# Antibody Fv design against a Curtobacterium CdiI immunity protein

Target sequence: MDFEALKARTPAISSILSGAFHQDWQDDWDSAEDVWRAAIDDAPSPQISQLDADSALLIEHLHTDADVLRFISVNASGFSPQLDAMREPRQWLRTLHARVQTRTDREGAL

Starting Fv: VH: QVQLQESGPGLVKPSETLSLTCTVSGSSGPIKRVHWVRQPPGKGLEGLGVILRSGSTYYNSALMSRVTISKDNSKSQVSLKMSSLTAADTAVYYCARREGLAPMGVWGQGTTVTVSS VL: DIQMTQSPSSLSASLGDRVTISCSASQGINNELNWYQQKPDGTVKLLIYYALLLHSGVPSRFSGSGSGTDYTLTISSLQPEDIATYYCQQEYSDPATFGGGTKLEIK

Backbone model:
């Protein structure tokens, strides 16, 4: 699998992992949940379609816990599903996908 | 919502020490990452340094011998001190911090500092 | 400190033009690049964060692109209210550093 290509094809989620979850992200945030709430639940309307497309693509291509961890690693992310969300990596990805779907549904209802 | 307000003297003499305060309102708990930024007349924005939630500080390397940033969580205040002032230190001084996901999404109104004899 | 080099330093364009502003970092910054607009009255406003993400309330004619060391802000169709000075700023390494600015004027 070409994880760098996948990173380039998922710009919204990759920007969250690399930017908001930079290596010292805990100096900016009280928890990873606060980051995901700001980035997904409170995402501005222009970002919703990209978030939706990105999360769908990640579910399609990241089949194992190792795949998810490798994708996080190519983003140089400081986020750890196990440590910061208390979930196994693939479980966390499913949770992320569901969270994006919830935000997308809210946008359509407006 | 978080608001920032700078305060301090408008006029200071060369060789003296500038002392500015940024008051953080609309937020609870320890003061999180706050940047100090200045803009000399007719020039661009210049970062002076940052203080993190932990209290760690990082300074612009060109100014680091003269700049100190500190905070007092009980007063919700971040302080900037700059020693050995010259006319080149005349500028508008801002504090700024994160607003949600947006880095430096909240800026104070700025305070003008003039360094003159 | 990471040095940010912005070009051009000033730019004149006509209404409706596509405008691009470039920003180069002295090292890779992993898309931790933000764009700010400073209006003539001095007000500073975030436009784009993490190289690509549009801040809430910013018109869709603004977009960001780039990776590694090289980043671009694009205005797809210049409007009168876009008269301002634009700054890039890296967040990859503390302390934050800004580009020199690009003053945008209407012909």
């Amino acid at each position: 699998m070409d994880f760098e290509a996948l990173k380039a094809r998922t710009p919204a989620i990759s920007s969250i992992l690399s930017g908001a979850f930079h290596q010292d992200w805990q100096d900016d945030w009280d928890s990873a949940e606060d980051v995901w709430r700001a980035a997904i639940d409170d995402a501005p309307s222009p970002q919703i379609s990209q978030l939706d497309a990105d999360s769908a693509l990640l579910i399609e291509h990241l089949h194992t816990d190792a795949d998810v961890l490798r994708f996080i690693s190519v983003n140089a992310s400081g986020f750890s599903p196990q440590l910061d969300a208390m979930r196994e990596p693939r479980q966390w990805l499913r949770t992320l996908h569901a969270r994006v779907q919830t935000r997308t549904d809210r946008e359509g209802a407006l | 919502q978080v608001q920032l307000q700078e305060s301090g003297p408008g006029l200071v003499k060369p060789s003296e020490t500038l002392s500015l305060t940024c008051t953080v309102s609309g937020s609870s708990g320890p003061i999180k990452r706050v940047h100090w930024v200045r803009q000399p007349p007719g020039k661009g924005l210049e970062g002076l340094g940052v203080i993190l939630r932990s209290g760690s500080t990082y300074y612009n390397s060109a100014l680091m011998s003269r700049v100190t940033i500190s905070k007092d969580n009980s007063k919700s205040q971040v302080s900037l001190k700059m020693s050995s002032l010259t006319a080149a230190d005349t500028a508008v001084y801002y504090c700024a911090r994160r607003e949600g996901l947006a880095p430096m999404g909240v800026w104070g109104q700025g305070t003008t500092v003039t360094v003159s004899s | 400190d990471i040095q940010m080099t912005q070009s051009p330093s000033s730019l004149s364009a006509s209404l409706g033009d596509r405008v691009t502003i470039s920003c180069s970092a002295s090292q890779g910054i992993n898309n931790e690049l933000n764009w700010y607009q400073q209006k003539p009255d001095g007000t500073v406003k975030l436009l784009i964060y993490y190289a690509l993400l549009l801040h809430s309330g910013v018109p869709s004619r603004f977009s960001g692109s780039g990776s590694g060391t090289d980043y671009t802000l694009t205005i797809s169709s210049l409007q009168p209210e876009d008269i301002a000075t634009y700054y890039c700023q890296q967040e990859y390494s503390d302390p934050a550093t800004f580009g020199g600015g690009t003053k945008l004027e209407i012909k």

The target was a CdiI immunity protein domain-containing protein from Curtobacterium, possibly just one domain of it. The binder's heavy chain (HC) faced an acidic patch made up of target D27, D28 and D30, with W29 among them. Its light chain (LC) lay along the helical stretch from target P11 to A20 and also reached P46, Q47 and N75.

All structures and outcomes here were predicted computationally, and none was tested in the lab. Binder residues carry HC or LC and are numbered sequentially along each chain, not by an antibody scheme. Each variant was built on the baseline, the best design up to that point, and compared with it.

## Around the acidic patch

HC R33→S replaced a CDR-H1 arginine that rested against target D28 and formed a salt bridge with it. Against the baseline, the variant's predicted binding was judged worse. The serine still hydrogen-bonded to D28, and HC L101 picked up target A38, but HC K32 lost its salt bridge to target D30 and HC R53 its hydrogen bond to the target Q26 backbone. A short, neutral side chain was probably a poor substitute for a positive charge on such an acidic surface.

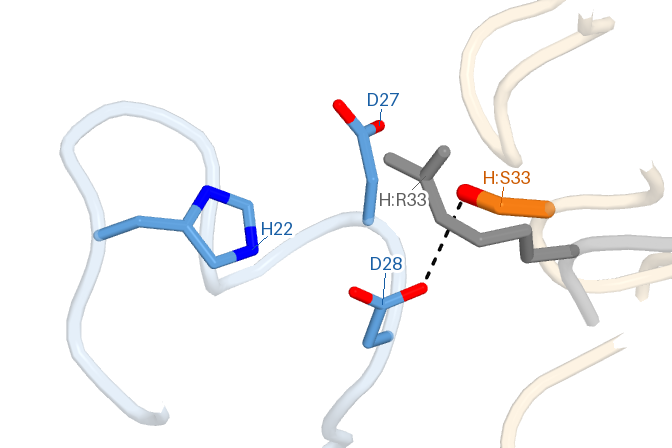
HC R33→S near target H22, D27 and D28, with the old side chain in gray, the new one in orange and target residues in blue. These views use one predicted model apiece and draw its polar contacts as dashes; only those that persist from model to model count as bonds in the text.

HC R33→L put a hydrophobic side chain in place of the same salt bridge to target D28. Following this mutation, the Fv was predicted to bind much more weakly. No reliable bound arrangement emerged, so there were no new contacts to read. Leucine offers a carboxylate neither a charge nor a hydrogen bond, which may be why it fared worse than serine.

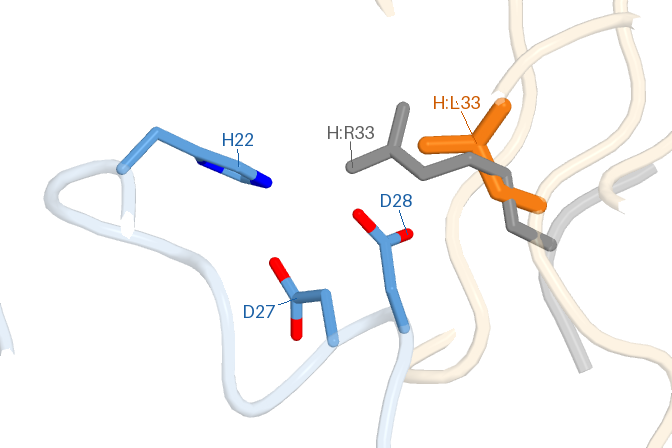
HC R33→L with target H22, D27 and D28.

LC E91→S changed a CDR-L3 glutamate that sat close to the likewise negative target D28. Binding was modelled for this mutation, which helped, and the variant became the baseline. The serine made no lasting contact with the target. Elsewhere, HC R98 traded its salt bridge with D28 for a hydrogen bond to that residue's backbone, and LC Y50 gained a backbone hydrogen bond to target S15. The likely benefit was relief of the repulsion between two carboxylates.

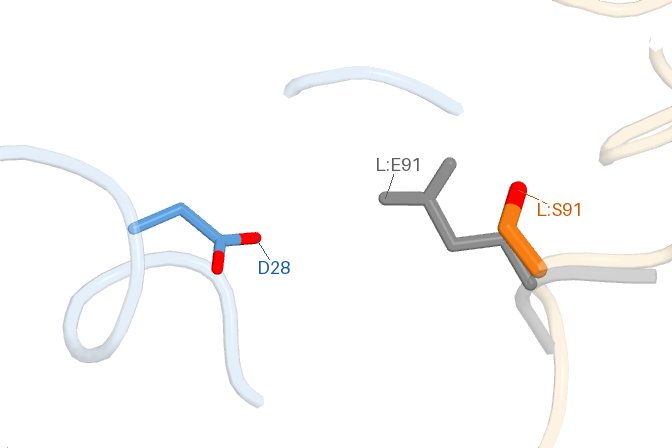
LC E91→S with target D28.

HC L52→N altered a CDR-H2 leucine that lay against target D27. The variant's computed binding was far weaker than the baseline's. The asparagine stayed against D27 and added a hydrogen bond to it, but the neighbouring HC R53 lost its hydrogen bonds to the backbone of target Q26 and W29. Leucine may have held the loop where R53 could reach them, and the new polar contact evidently did not compensate.

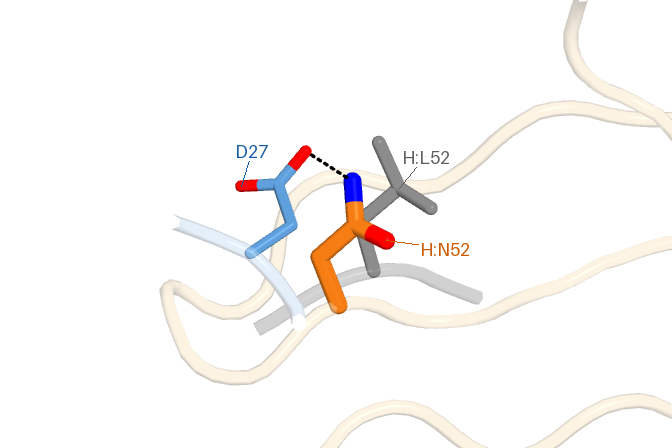
HC L52→N with target D27.

## CDR-L1 and CDR-L2 along the target helix

LC N30→L replaced a CDR-L1 asparagine that hydrogen-bonded to target K7 and to the backbone of target N75. Its predicted binding was judged far worse than the baseline's, and the complex could not be modelled with confidence. Leucine is close to asparagine in size but has no side-chain donor or acceptor, which suggested that the amide's hydrogen bonds mattered here.

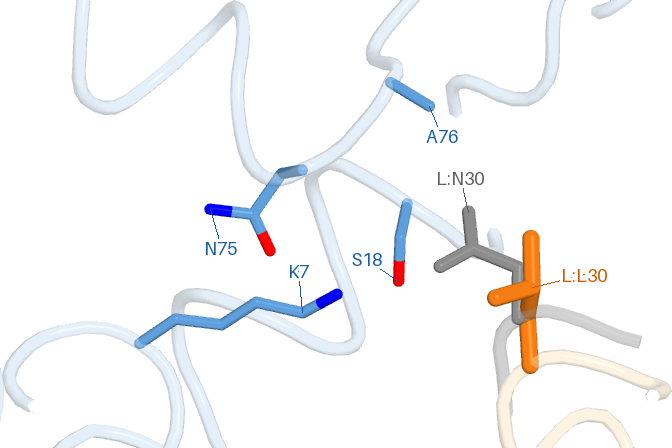
LC N30→L with target K7, S18, N75 and A76.

LC L52→F enlarged a CDR-L2 residue that rested on target P11. With this mutation the Fv was expected to bind more strongly, and it was carried forward alongside LC E91→S. The phenylalanine kept the P11 contact, and LC Y50 now also pressed against target S15. Aromatic rings often stack well on proline, so a broader nonpolar contact was a plausible explanation.

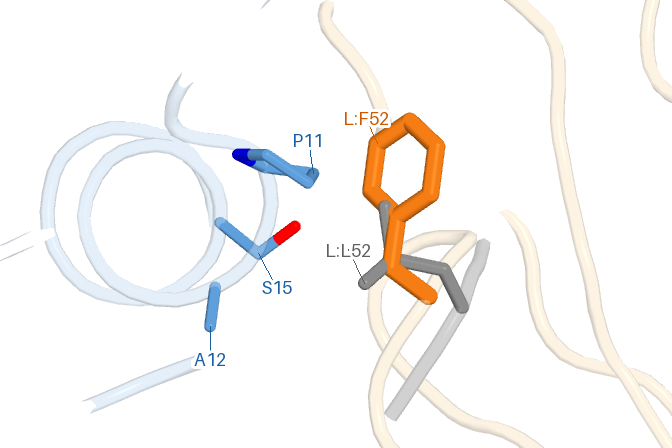
LC L52→F with target P11, A12 and S15.

LC E32→R reversed the charge of a CDR-L1 residue lying against target G19. In the prediction this neither helped nor hurt binding appreciably, so the baseline kept its glutamate. The arginine still covered G19, reached target H22 and hydrogen-bonded to the target S18 backbone, while LC F52 added contacts with target A12 and Q50. The extra contacts brought no clear benefit, and the sign of the charge seemed to matter little at this position.

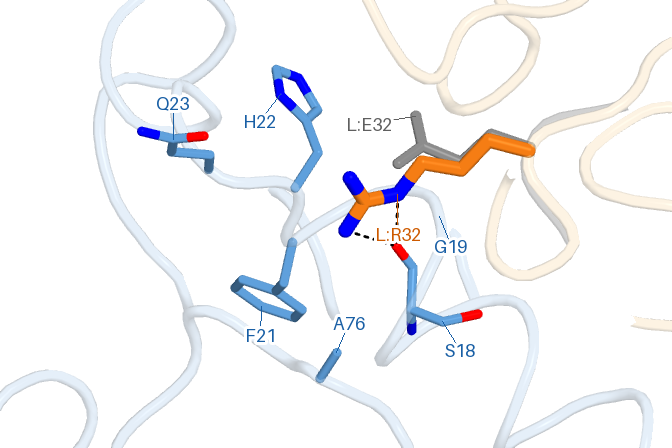
LC E32→R with target S18, G19, F21, H22, Q23 and A76.

LC Y50→H substituted a smaller ring for the CDR-L2 tyrosine that covered target S15, G19 and A20 and made a backbone hydrogen bond to S15. The variant's modelled binding was much weaker than the baseline's. Histidine kept all of those contacts, and HC R98 gained packing against target D28, so the contacts did not explain the drop. A smaller, more polar ring may simply have covered this stretch of small residues less well.

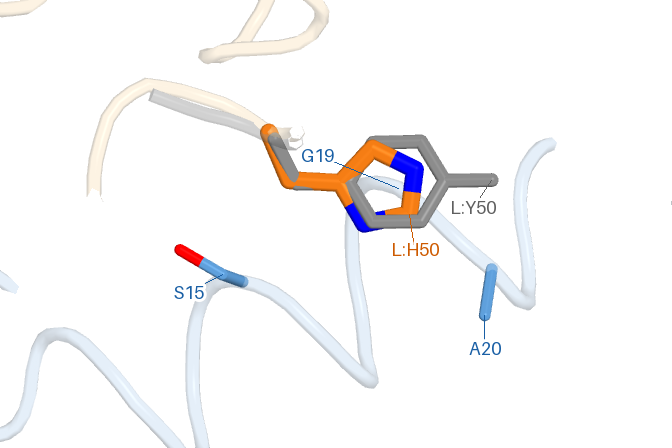
LC Y50→H with target S15, G19 and A20.

## The surfaces around target D28 and S15

HC R33→E put a negative charge where arginine had formed its salt bridge with target D28. Predicted binding was judged far worse than the baseline's, and no dependable docked structure was obtained. Glutamate would be expected to repel D27 and D28. Together with the serine and leucine variants, this pointed to a need for positive charge at HC 33.

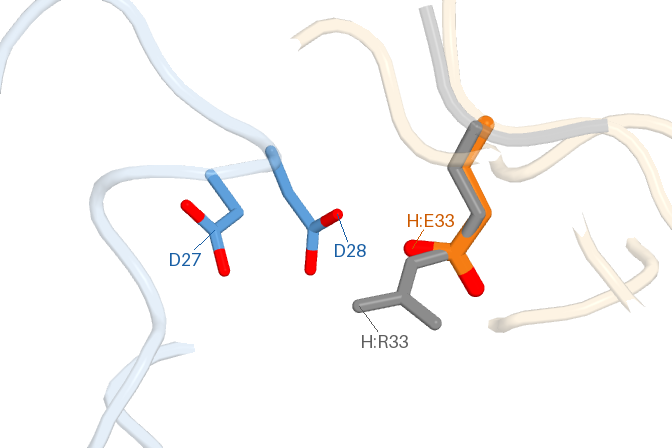
HC R33→E, superimposed on the baseline's pose, with target D27 and D28.

LC Y50→S removed the ring that lay across target S15, G19 and A20. After this change the Fv was predicted to bind far more weakly. Serine made only a hydrogen bond to S15, and the losses spread: HC L101 left target A20, LC E32 left G19, and LC N30 lost its bond to the N75 backbone. Since histidine had also failed to replace it, the tyrosine's large, fairly nonpolar face was probably what this part of the helix favored.

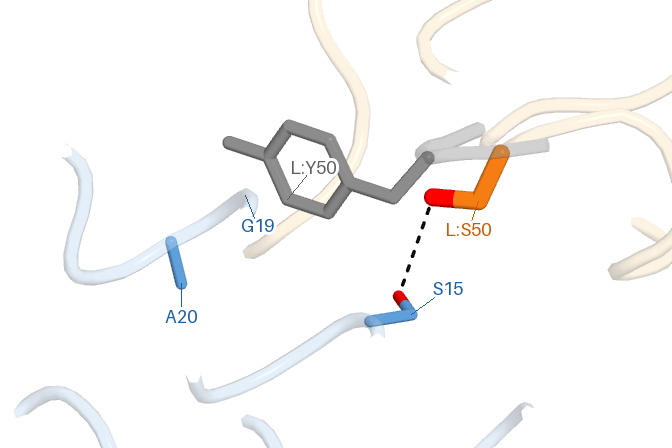
LC Y50→S with target S15, G19 and A20.

LC N31→F placed a large aromatic group at a CDR-L1 position that had only grazed target K7 and S18. Binding was computed for this mutation, which hurt it badly. The phenylalanine settled against K7, while the framework residue LC Y49 lost its hydrogen bond to target Q47. The ring may have nudged the light chain out of place at this polar edge, so a lightly engaged position was not necessarily spare room.

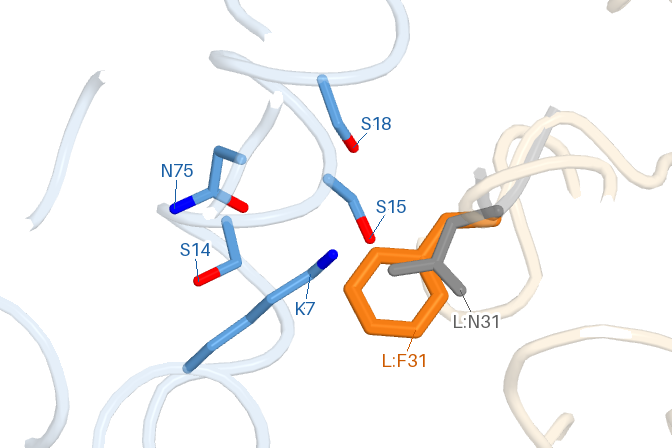
LC N31→F with target K7, S14, S15, S18 and N75.

LC L53→F enlarged a CDR-L2 leucine nestled among target A12, S15 and Q47. The variant's expected binding fell far below the baseline's. The ring kept A12 and Q47 but exchanged S15 for target I16. LC L54 came away from target P46, HC L101 came away from A20, and HC R98 went back from its backbone hydrogen bond to a salt bridge with D28. New contacts from HC S54 to target D27 and from LC F52 to A12 did not make up for this. Changes across both chains suggested that the ring was too bulky and shifted the whole Fv.

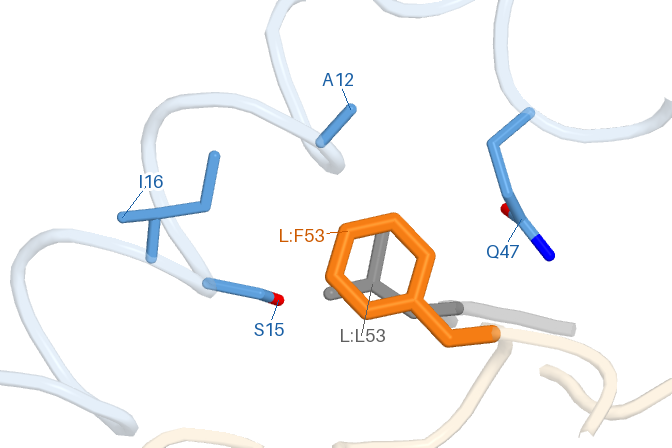
LC L53→F with target A12, S15, I16 and Q47.

## CDR-H3 and the neighbouring light-chain loops

HC R98→Y replaced the CDR-H3 arginine that lay against target W29 and hydrogen-bonded to the target D28 backbone. Compared with the baseline, its predicted binding was judged much worse. Tyrosine touched and hydrogen-bonded to D28 but no longer rested on W29. LC Y49 also lost its bond to target Q47, and LC Y50 its packing on S15. Arginine probably suited this spot because it could lie against a tryptophan while bringing positive charge to the acidic patch.

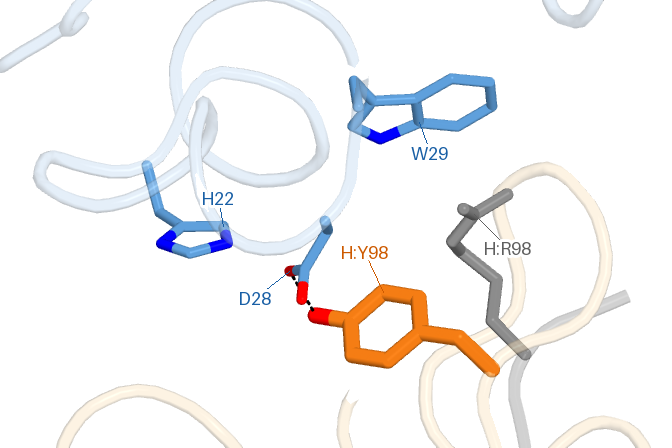
HC R98→Y with target H22, D28 and W29.

LC L53→Y introduced a hydroxyl-bearing ring in place of the leucine among target A12, S15 and Q47. With it, the Fv was modelled as binding much more weakly. Tyrosine kept all of these neighbours and added I16, but LC Y49 lost its hydrogen bond to Q47. As with phenylalanine, HC L101 left target A20, and HC R98 gave up its backbone bond for a salt bridge with D28, which it now also packed against. The shared pattern supported the idea that an aromatic ring was too large here.

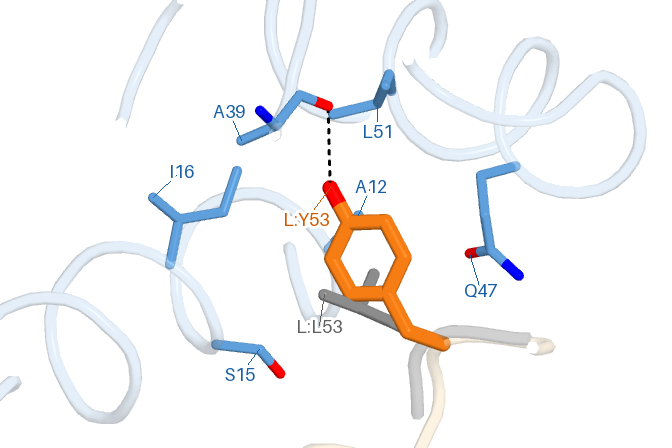
LC L53→Y with target A12, S15, I16, A39, Q47 and L51.

LC S91→I put a branched, hydrophobic side chain in place of the CDR-L3 serine, which had no persistent target contact. The mutation helped predicted binding, and the variant became the baseline. Isoleucine made no persistent contact either, so the interface did not explain the gain. It may have improved packing within the Fv while keeping the position near target D28 uncharged.

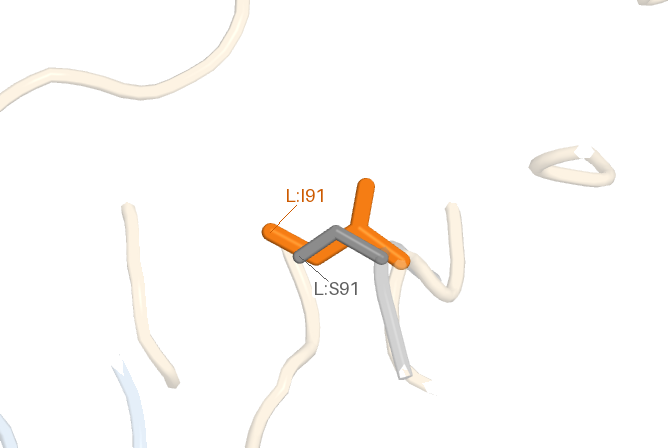
Close-up of LC S91→I, with no target residue near enough to be drawn.

## The resulting design

The best design overall differed from the start by LC L52→F/E91→I, the latter reached by way of serine. Its interface was modelled with confidence, and its predicted binding was far better than that of the starting Fv.

Final Fv: VH: QVQLQESGPGLVKPSETLSLTCTVSGSSGPIKRVHWVRQPPGKGLEGLGVILRSGSTYYNSALMSRVTISKDNSKSQVSLKMSSLTAADTAVYYCARREGLAPMGVWGQGTTVTVSS VL: DIQMTQSPSSLSASLGDRVTISCSASQGINNELNWYQQKPDGTVKLLIYYAFLLHSGVPSRFSGSGSGTDYTLTISSLQPEDIATYYCQQIYSDPATFGGGTKLEIK

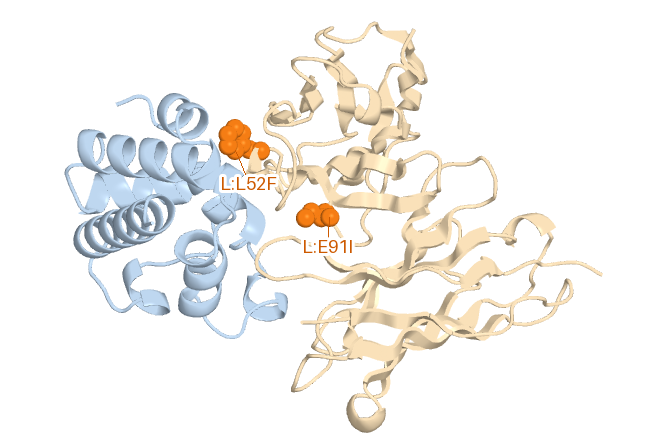
The whole final complex, with the target in pale blue, the binder in pale orange and the side chains that differ from the start as orange spheres.

## What the predictions favor at this site

At the acidic patch, the predictions favored arginine at HC 33 to pair with target D28, and at HC 98 to meet W29 and the D28 backbone. Leucine was preferred over asparagine at HC 52, next to the HC R53 that engaged target D30 and the nearby backbone. LC 91 did better uncharged, with isoleucine the best residue tried. HC L101 supplied nonpolar contact with target A20, W29, A38 and A39, though it was never varied.

Along the helix, they favored tyrosine at LC 50 over target S15, G19 and A20, phenylalanine at LC 52 against P11, and the more compact leucine at LC 53. LC 30 did best with its hydrogen-bonding asparagine, while LC 32 accepted glutamate or arginine. LC Y49 and LC L54, also never varied, held the edge at target P46 and Q47.

The changes to avoid, by these predictions, were negative charge near target D28, loss of the arginine at HC 33 or HC 98, a smaller residue at LC 50, leucine at LC 30, and aromatic bulk at LC 31 or LC 53. A new contact at the mutated residue was a poor guide by itself, since it often came with losses elsewhere in the interface.